The target was protein-L-isoaspartate O-methyltransferase from Pseudomonadota.

Target sequence: MNFEQARQNMVQSQALTEKVLNPFVLRALGEVRREDFAPEKVRTLAYTEMHIPFGADPSQVMLTSAQDGWFLQASHIEDSDRILEIGTGTGYLTTLLARLGASVDSIEIDAGLAKAATERLKKAGVENATVHVGDALAPLKIAGPFNVIIVSGSMVEPPAHLLDLLADGGRLLVCMGTPPILHLRVFIRYGQQLDAFDVHEMRVPRLIGVKEPKPFEF

Starting minibinder: MSRWADEEVEEIFEELEEEYGEGIREAVESLAKVDPRARVLYMRFLATRDREYLREAIELARS

Predicted complex (target, then binder):
């Protein structure tokens, strides 16, 4: 398998096709070795346009490269940004975030996955990212403020304690909506106000622990 | 080029500079640093490419 060629093909045929256009994002996608973050059993699928399983829970998947690209592009990361990531998974998106911002704190509910992701980050030479074990649906022990918060799964609604971690001008990105139609939504804090808008249709699994609301009954 | 801009964003600004005059990029970007309404409009434009958000931001910058 020629992973370097597959990576460049992914940028051209997946990211660009899905309108991931930002040159800093495209460079990060083209430089980070996604195959090093895929489980060994499925490493040859690293550049296939699919969700790639890495754990026992069906929601434990790597997103597509284009979906990761949309999180990066829509967050407008500056090189001075302090970033919080919810759902470390394999550490692939963590690595992309670390390449674009000043620092990344990443939260993973599964301690074994957190340890494995930490090891992958070290092997990749990532020095500005830290993985913490925790459940982001409950209040975190990590102090804000953060310029960017990325939730790499979907939610019904982001909990208030995550939004409260946003700096002035900070933005939280999360997929929301009712399956099968979900959208990437940006929440942006500006002073005492919070604005929100959808930027791209994309379907990702719920973050572990998210409960679906019951249908309205008559 | 701004880190958040790309070729498409640059082309849209060039088109709108023909309509509104030179200097609108600098005016919008400067206002967005200090005015919450302009910042939200500018971020919405950058995220969606919807020209109407940029037009609204330009109008705020010129008022």
């Amino acid at each position: 398998m020629n992973f370097e060629q597959a990576r460049q093909n992914m940028v051209q045929s997946q990211a660009l096709t899905e309108k991931v256009l930002n040159p800093f994002v495209l460079r990060a996608l083209g430089e980070v070795r996604r195959e090093d973050f895929a489980p060994e059993k499925v490493r040859t699928l690293a550049y296939t346009e699919m969700h790639i399983p890495f754990g026992a829970d069906p929601s434990q998947v790597m997103l597509t490269s284009a979906q990761d690209g949309w999180f990066l592009q829509a967050s407008h990361i500056e090189d001075s940004d302090r970033i919080l990531e919810i759902g470390t998974g394999t550490g692939y998106l963590t690595t992309l975030l670390a390449r674009l911002g000043a620092s990344v704190d990443s939260i993973e509910i599964d301690a074994g996955l957190a340890k494995a992701a930490t090891e992958r980050l070290k092997k990749a030479g990532v020095e500005n990212a830290t993985v913490h074990v925790g459940d982001a649906l409950a209040p975190l022990k990590i102090a804000g403020p953060f310029n960017v918060i990325i939730v790499s799964g979907s939610m019904v609604e982001p909990p208030a304690h995550l939004l409260d971690l946003l700096a002035d001008g900070g933005r939280l990105l999360v997929c929301m909506g009712t399956p099968p139609i979900l959208h990437l939504r940006v929440f942006i804090r500006y002073g005492q106000q919070l604005d929100a808008f959808d930027v791209h249709e994309m379907r990702v699994p719920r973050l572990i622990g998210v409960k679906e609301p019951k249908p309205f009954e008559f | 080029m701004s880190r958040w801009a790309d070729e498409e964003v640059e082309e849209i600004f060039e088109e709108l500079e023909e309509e509104y005059g030179e200097g609108i990029r600098e005016a919008v970007e400067s206002l967005a640093k200090v005015d919450p309404r302009a910042r939200v409009l500018y971020m919405r434009f950058l995220a969606t490419r919807d020209r109407e958000y940029l037009r609204e931001a330009i109008e705020l910058a010129r008022s």

Nothing here was measured: every structure and every outcome is a computed prediction.

The first mutant, V40F, was predicted to be neutral. On binder helix 3, valine had touched the target's D195, and the larger phenylalanine also reached I188 and Y190. Elsewhere, binder W4 lost a hydrogen bond to target E78, which may have offset the added packing. The starting design remained the incumbent.

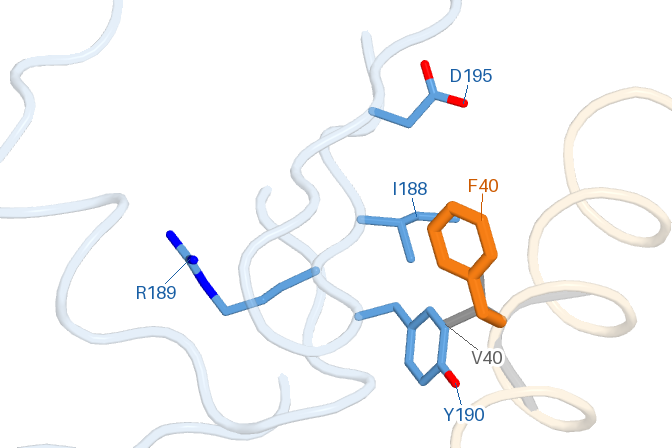
V40F near target I188, Y190 and D195, with the old binder laid onto the new pose, the old side chain in gray, the new one in orange and target residues in blue. The close-ups each come from a single predicted structure, whose polar contacts are dashed; the discussion ignores those that don't recur across predictions.

R3Y, in the binder's N-terminal loop, ranked higher and became the incumbent. Arginine had lain against target F24, E78, D79 and L100, with hydrogen bonds to N22 and to the backbone of I77 and L100. Tyrosine only grazed L21 and P23, and the bond from binder W4 to E78 disappeared. However, the pose shifted, bringing binder R39 against target R171 and binder V40 against Y190. The gain may therefore have come from reseating helix 3.

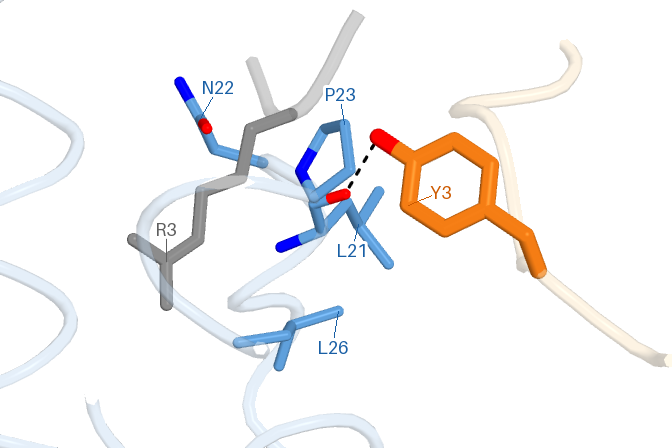
R3Y near target L21, N22 and P23, with the old binder superimposed on the new pose.

W4Y+V40F was a poorer predicted binder. Loop residue W4 had no lasting contact in the incumbent, whereas tyrosine hydrogen-bonded to target H76 and the backbone of Q73. Binder position 40 kept target I188 but exchanged Y190 for D195, while binder R37 picked up Y190. These contacts did not explain the decline.

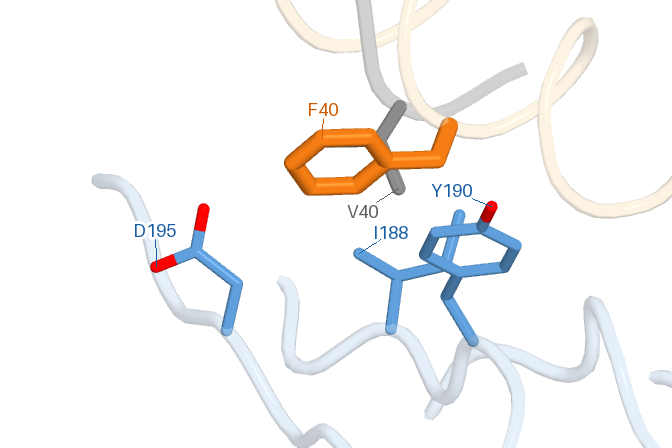
V40F beside target I188, Y190 and D195.

With R39D, predicted affinity decreased sharply. This helix 3 arginine had hydrogen-bonded to the backbone of target G169 and rested against R171 and I188. An acid might seem a natural partner for the positive R171, yet the mutant could not be placed reliably on the target. Aspartate is short and its side chain cannot donate that hydrogen bond, so arginine's reach and bonding probably outweighed any repulsion.

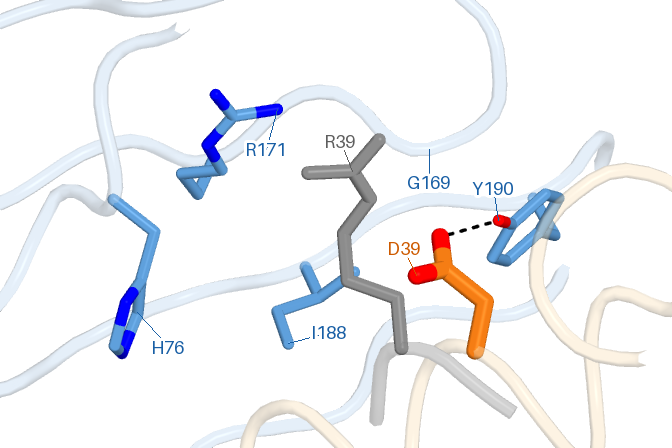
R39D with target G169, R171 and I188 among its neighbours.

E22P+V40F ranked lower than the incumbent. Binder position 22, in a loop, made no lasting contact as either residue. Phenylalanine at 40 kept target I188 and added D195 and F197, but again gave up Y190, which binder R37 now touched. That rearrangement might have mattered, though the effects of the two edits could not be separated.

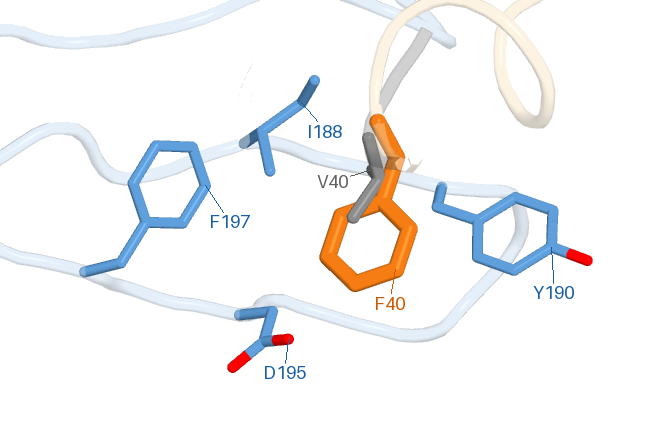
V40F among target I188, Y190, D195 and F197.

D6Q+R39M was predicted to be strongly deleterious. Binder D6 had touched target L21 from the N-terminal loop, but the mutant gave no dependable binding geometry to compare. Methionine keeps much of arginine's length while dropping its charge and its side-chain hydrogen bonds. The result fitted a need for the link to target G169, although D6Q could also have contributed.

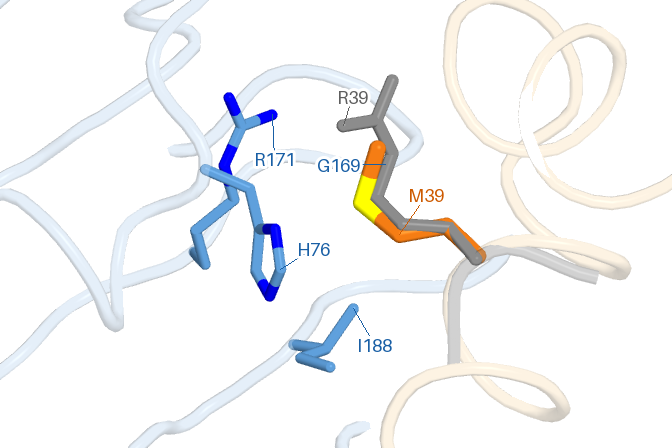
R39M near target H76, G169, R171 and I188.

A27S+L46M was a better predicted binder, and both edits were carried forward. Position 27, on binder helix 2, stayed out of the interface. On helix 3, L46 had only brushed target H76; methionine settled against it, and binder Y42 joined in. A longer, flexible side chain plausibly fitted the histidine ring more closely, but an indirect contribution from serine remained possible.

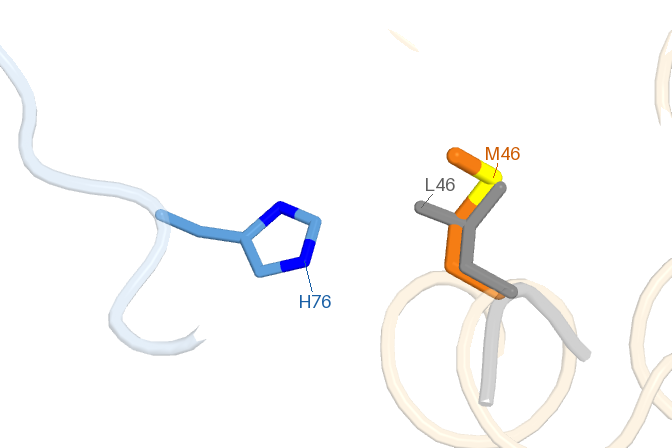
L46M beside target H76.

K33T, on binder helix 2, was expected to hurt. Both lysine and threonine touched target E78, so the contacts alone showed little difference. A long, positive side chain probably suited that acidic neighbour more than a short, neutral one, and β-branched threonine is also less comfortable in a helix.

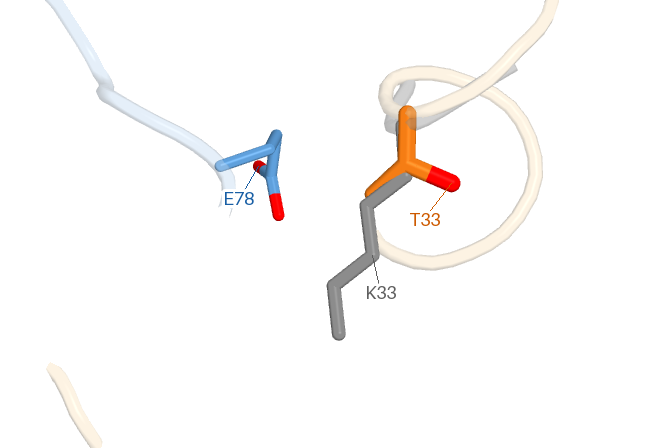
K33T beside target E78.

W4F+R39I ranked far lower. In this incumbent, binder W4 lay along target L21, N22 and P23, while R39 still bonded to the backbone of G169. The mutant's placement was too uncertain to assign contacts. The smaller ring at position 4 may have played a part, but removal of R39 was the feature shared with the earlier large losses.

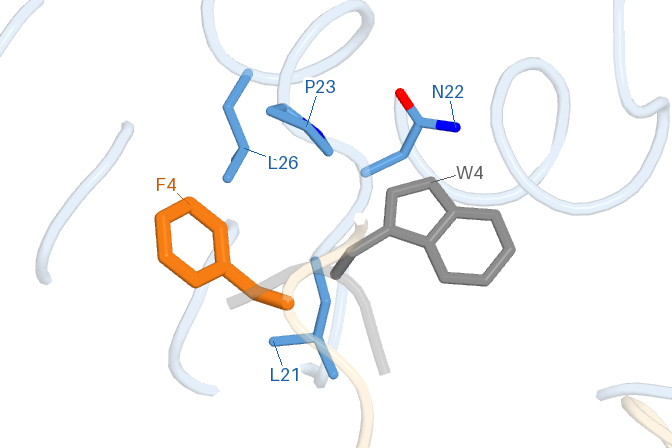
W4F near target L21, N22, P23 and L26.

Predicted affinity increased with D35E+V40F, which became the incumbent. Binder loop position 35 had no persistent contact before or after. F40 retained both of valine's target partners, I188 and Y190, and added D195 and F197. Binder R37 also reached Y190, while R44 lost its hydrogen bond to the backbone of target A196. An aromatic ring seemed to suit this largely hydrophobic patch, but V40F had been neutral alone and part of two losing pairs. Any benefit evidently depended on context, perhaps on D35E or on the edits already adopted.

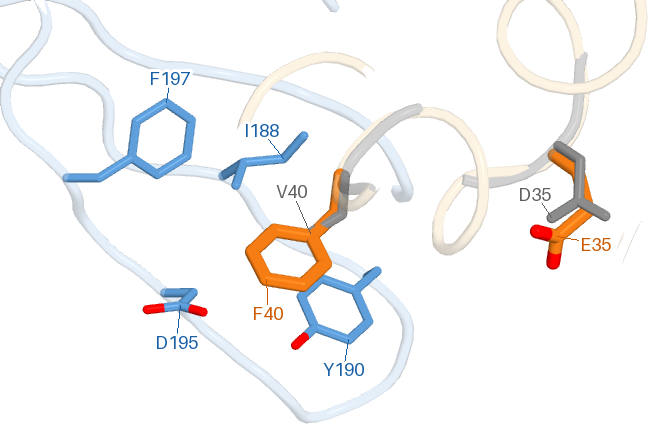
D35E+V40F with target I188, Y190, D195 and F197.

L16F left predicted affinity essentially unchanged and was not kept. Neither side chain engaged the target from this position on binder helix 1, and the binder apparently accommodated the extra bulk.

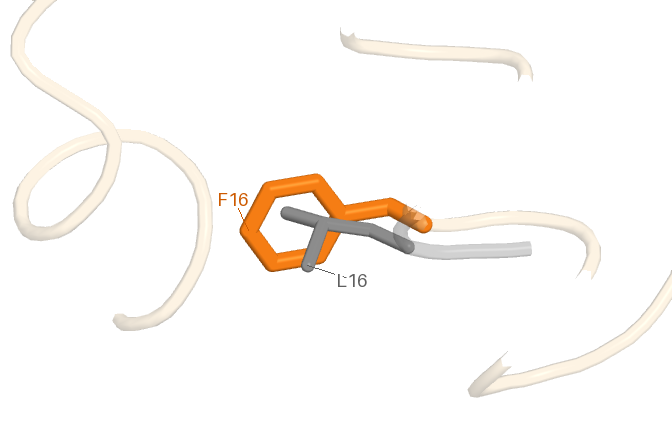
L16F, with no target residue near enough to draw.

L16F+E22P ranked level with the incumbent, which stayed in place. Both binder positions lay outside the interface before and after, consistent with the lack of effect.

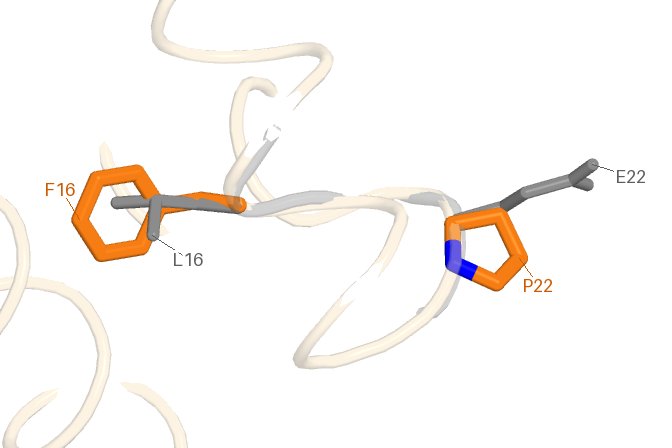
L16F+E22P, with no target residue within drawing range.

Y3R+R55E was predicted to be deleterious. Binder Y3 had come to rest on target P23, and the restored arginine neither kept that contact nor recovered its original ones. Position 55, on binder helix 4, did not engage the target with either charge. Losing the fit of an aromatic ring against proline was a plausible cause, although the charge reversal could have acted indirectly.

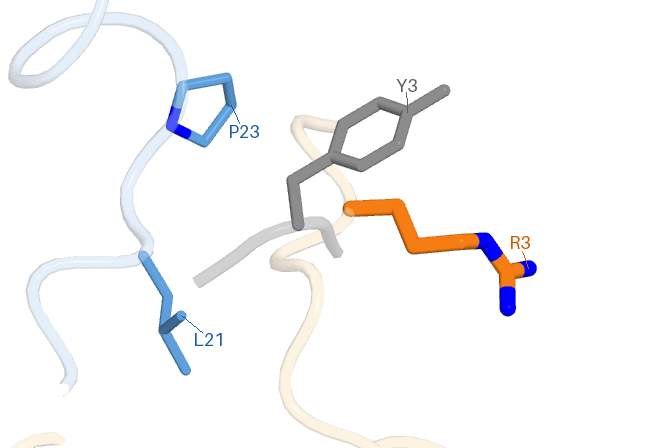
Y3R near target L21 and P23.

E11A was expected neither to help nor to hurt, and was set aside. This position on binder helix 1 had no stable target partner as either residue. Binder W4 gained a contact with target H76, without evident benefit.

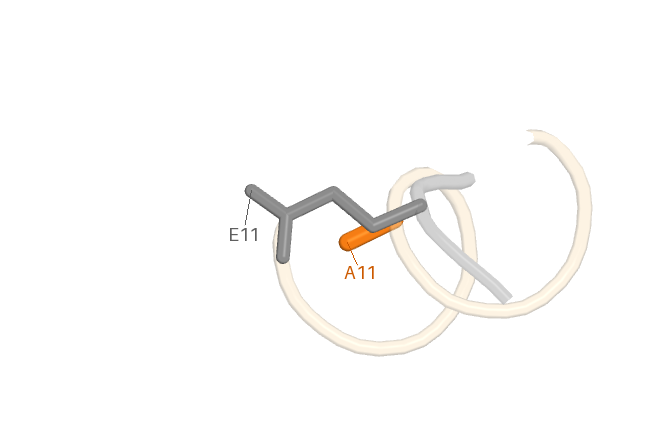
E11A, with no target residue close enough to show.

W4Y on its own ranked about the same, so the incumbent kept its tryptophan. W4 had covered target L21, N22 and P23 and shared a backbone-to-backbone hydrogen bond with L21. Tyrosine merely skimmed L21, but binder Y3 gained contacts with N22 and H76, suggesting that the loop could rearrange to compensate.

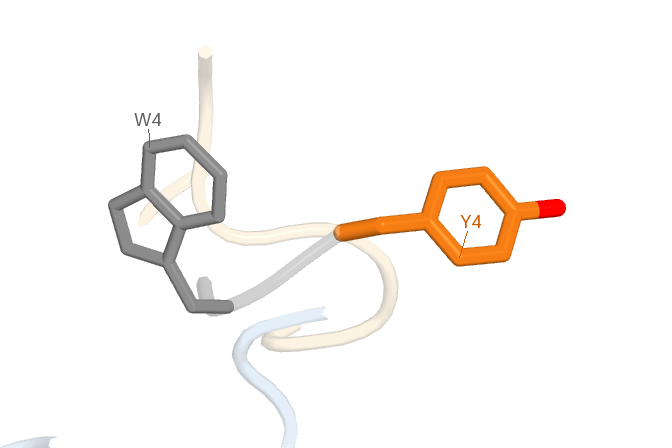
W4Y, with the old binder overlaid on the new pose and no target residue near enough to draw.

Y3F+M43Y was a much poorer predicted binder. Binder Y3 had touched target P23, and M43 on helix 3 had nestled against H76 and R171; no trustworthy arrangement emerged for the mutant. Y3F removes only a hydroxyl, whereas M43Y puts a rigid, bulky ring in the middle of the interface. Crowding at 43 was thus the likelier explanation, though neither edit was tested alone.

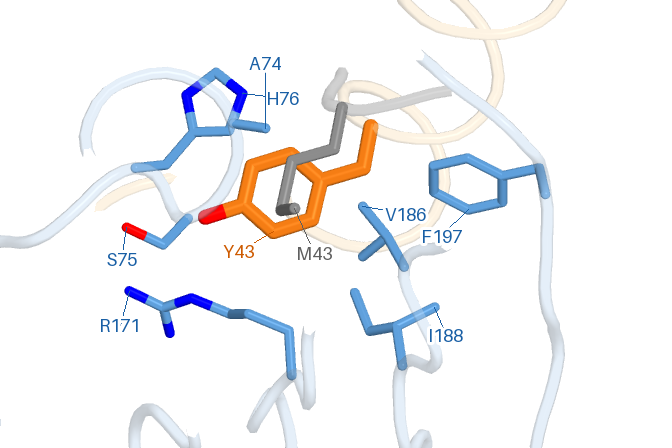
M43Y among target residues including H76, R171, V186, I188 and F197.

E22P alone was predicted to be neutral and was not adopted. Neither residue held a target contact from this binder loop. Proline appeared to be tolerated here, hinting that the earlier loss with E22P+V40F owed something to its partner edit or to that background.

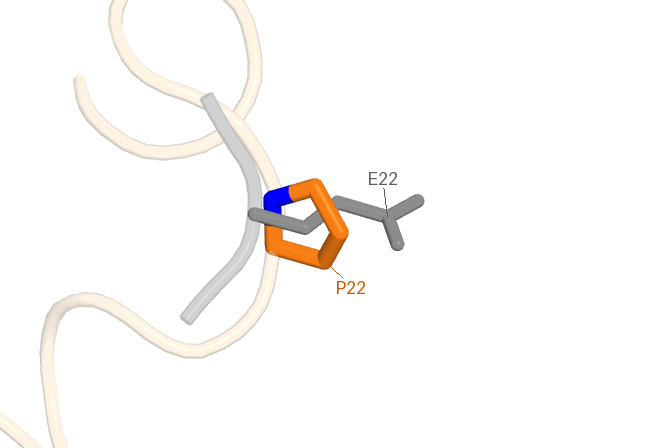
E22P, with no target residue close enough to appear.

The best design carried R3Y+A27S+D35E+V40F+L46M. It ranked far higher than the starting design, and its interface was predicted with confidence.

Final sequence: MSYWADEEVEEIFEELEEEYGEGIRESVESLAKVEPRARFLYMRFMATRDREYLREAIELARS

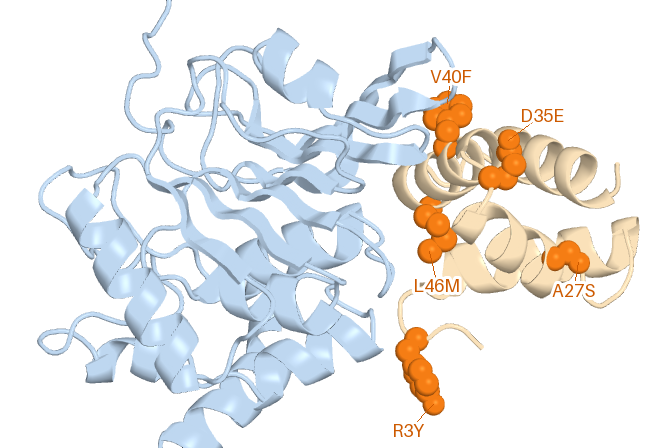
The whole final complex, with the target in pale blue, the binder in pale orange and side chains that differ from the start as orange spheres.

Taken together, the predictions favored a binder that laid helix 3 across the target's strands and neighbouring H76. Arginine was preferred at binder position 39, where it bonded to the backbone of target G169 despite the nearby positive R171. Flexible methionines at 43 and 46, together with Y42, gathered around target H76. In a suitable background, phenylalanine at 40 spanned target I188, Y190, D195 and F197. Binder P36 and R37 met target Y190, R44 formed a salt bridge with D195, and the small A47 sat against F197 and V199, although these residues, like Y42, were never varied.

At the edge of the interface, the predictions favored aromatic residues at binder positions 3 and 4, along target L21 to P23, and lysine over threonine at 33, beside target E78. Edits confined to binder positions 11, 16 and 22 offered no gain. The changes to avoid were replacing R39 and, less certainly, putting a bulky ring at 43: every mutant that did either lost much of its predicted affinity.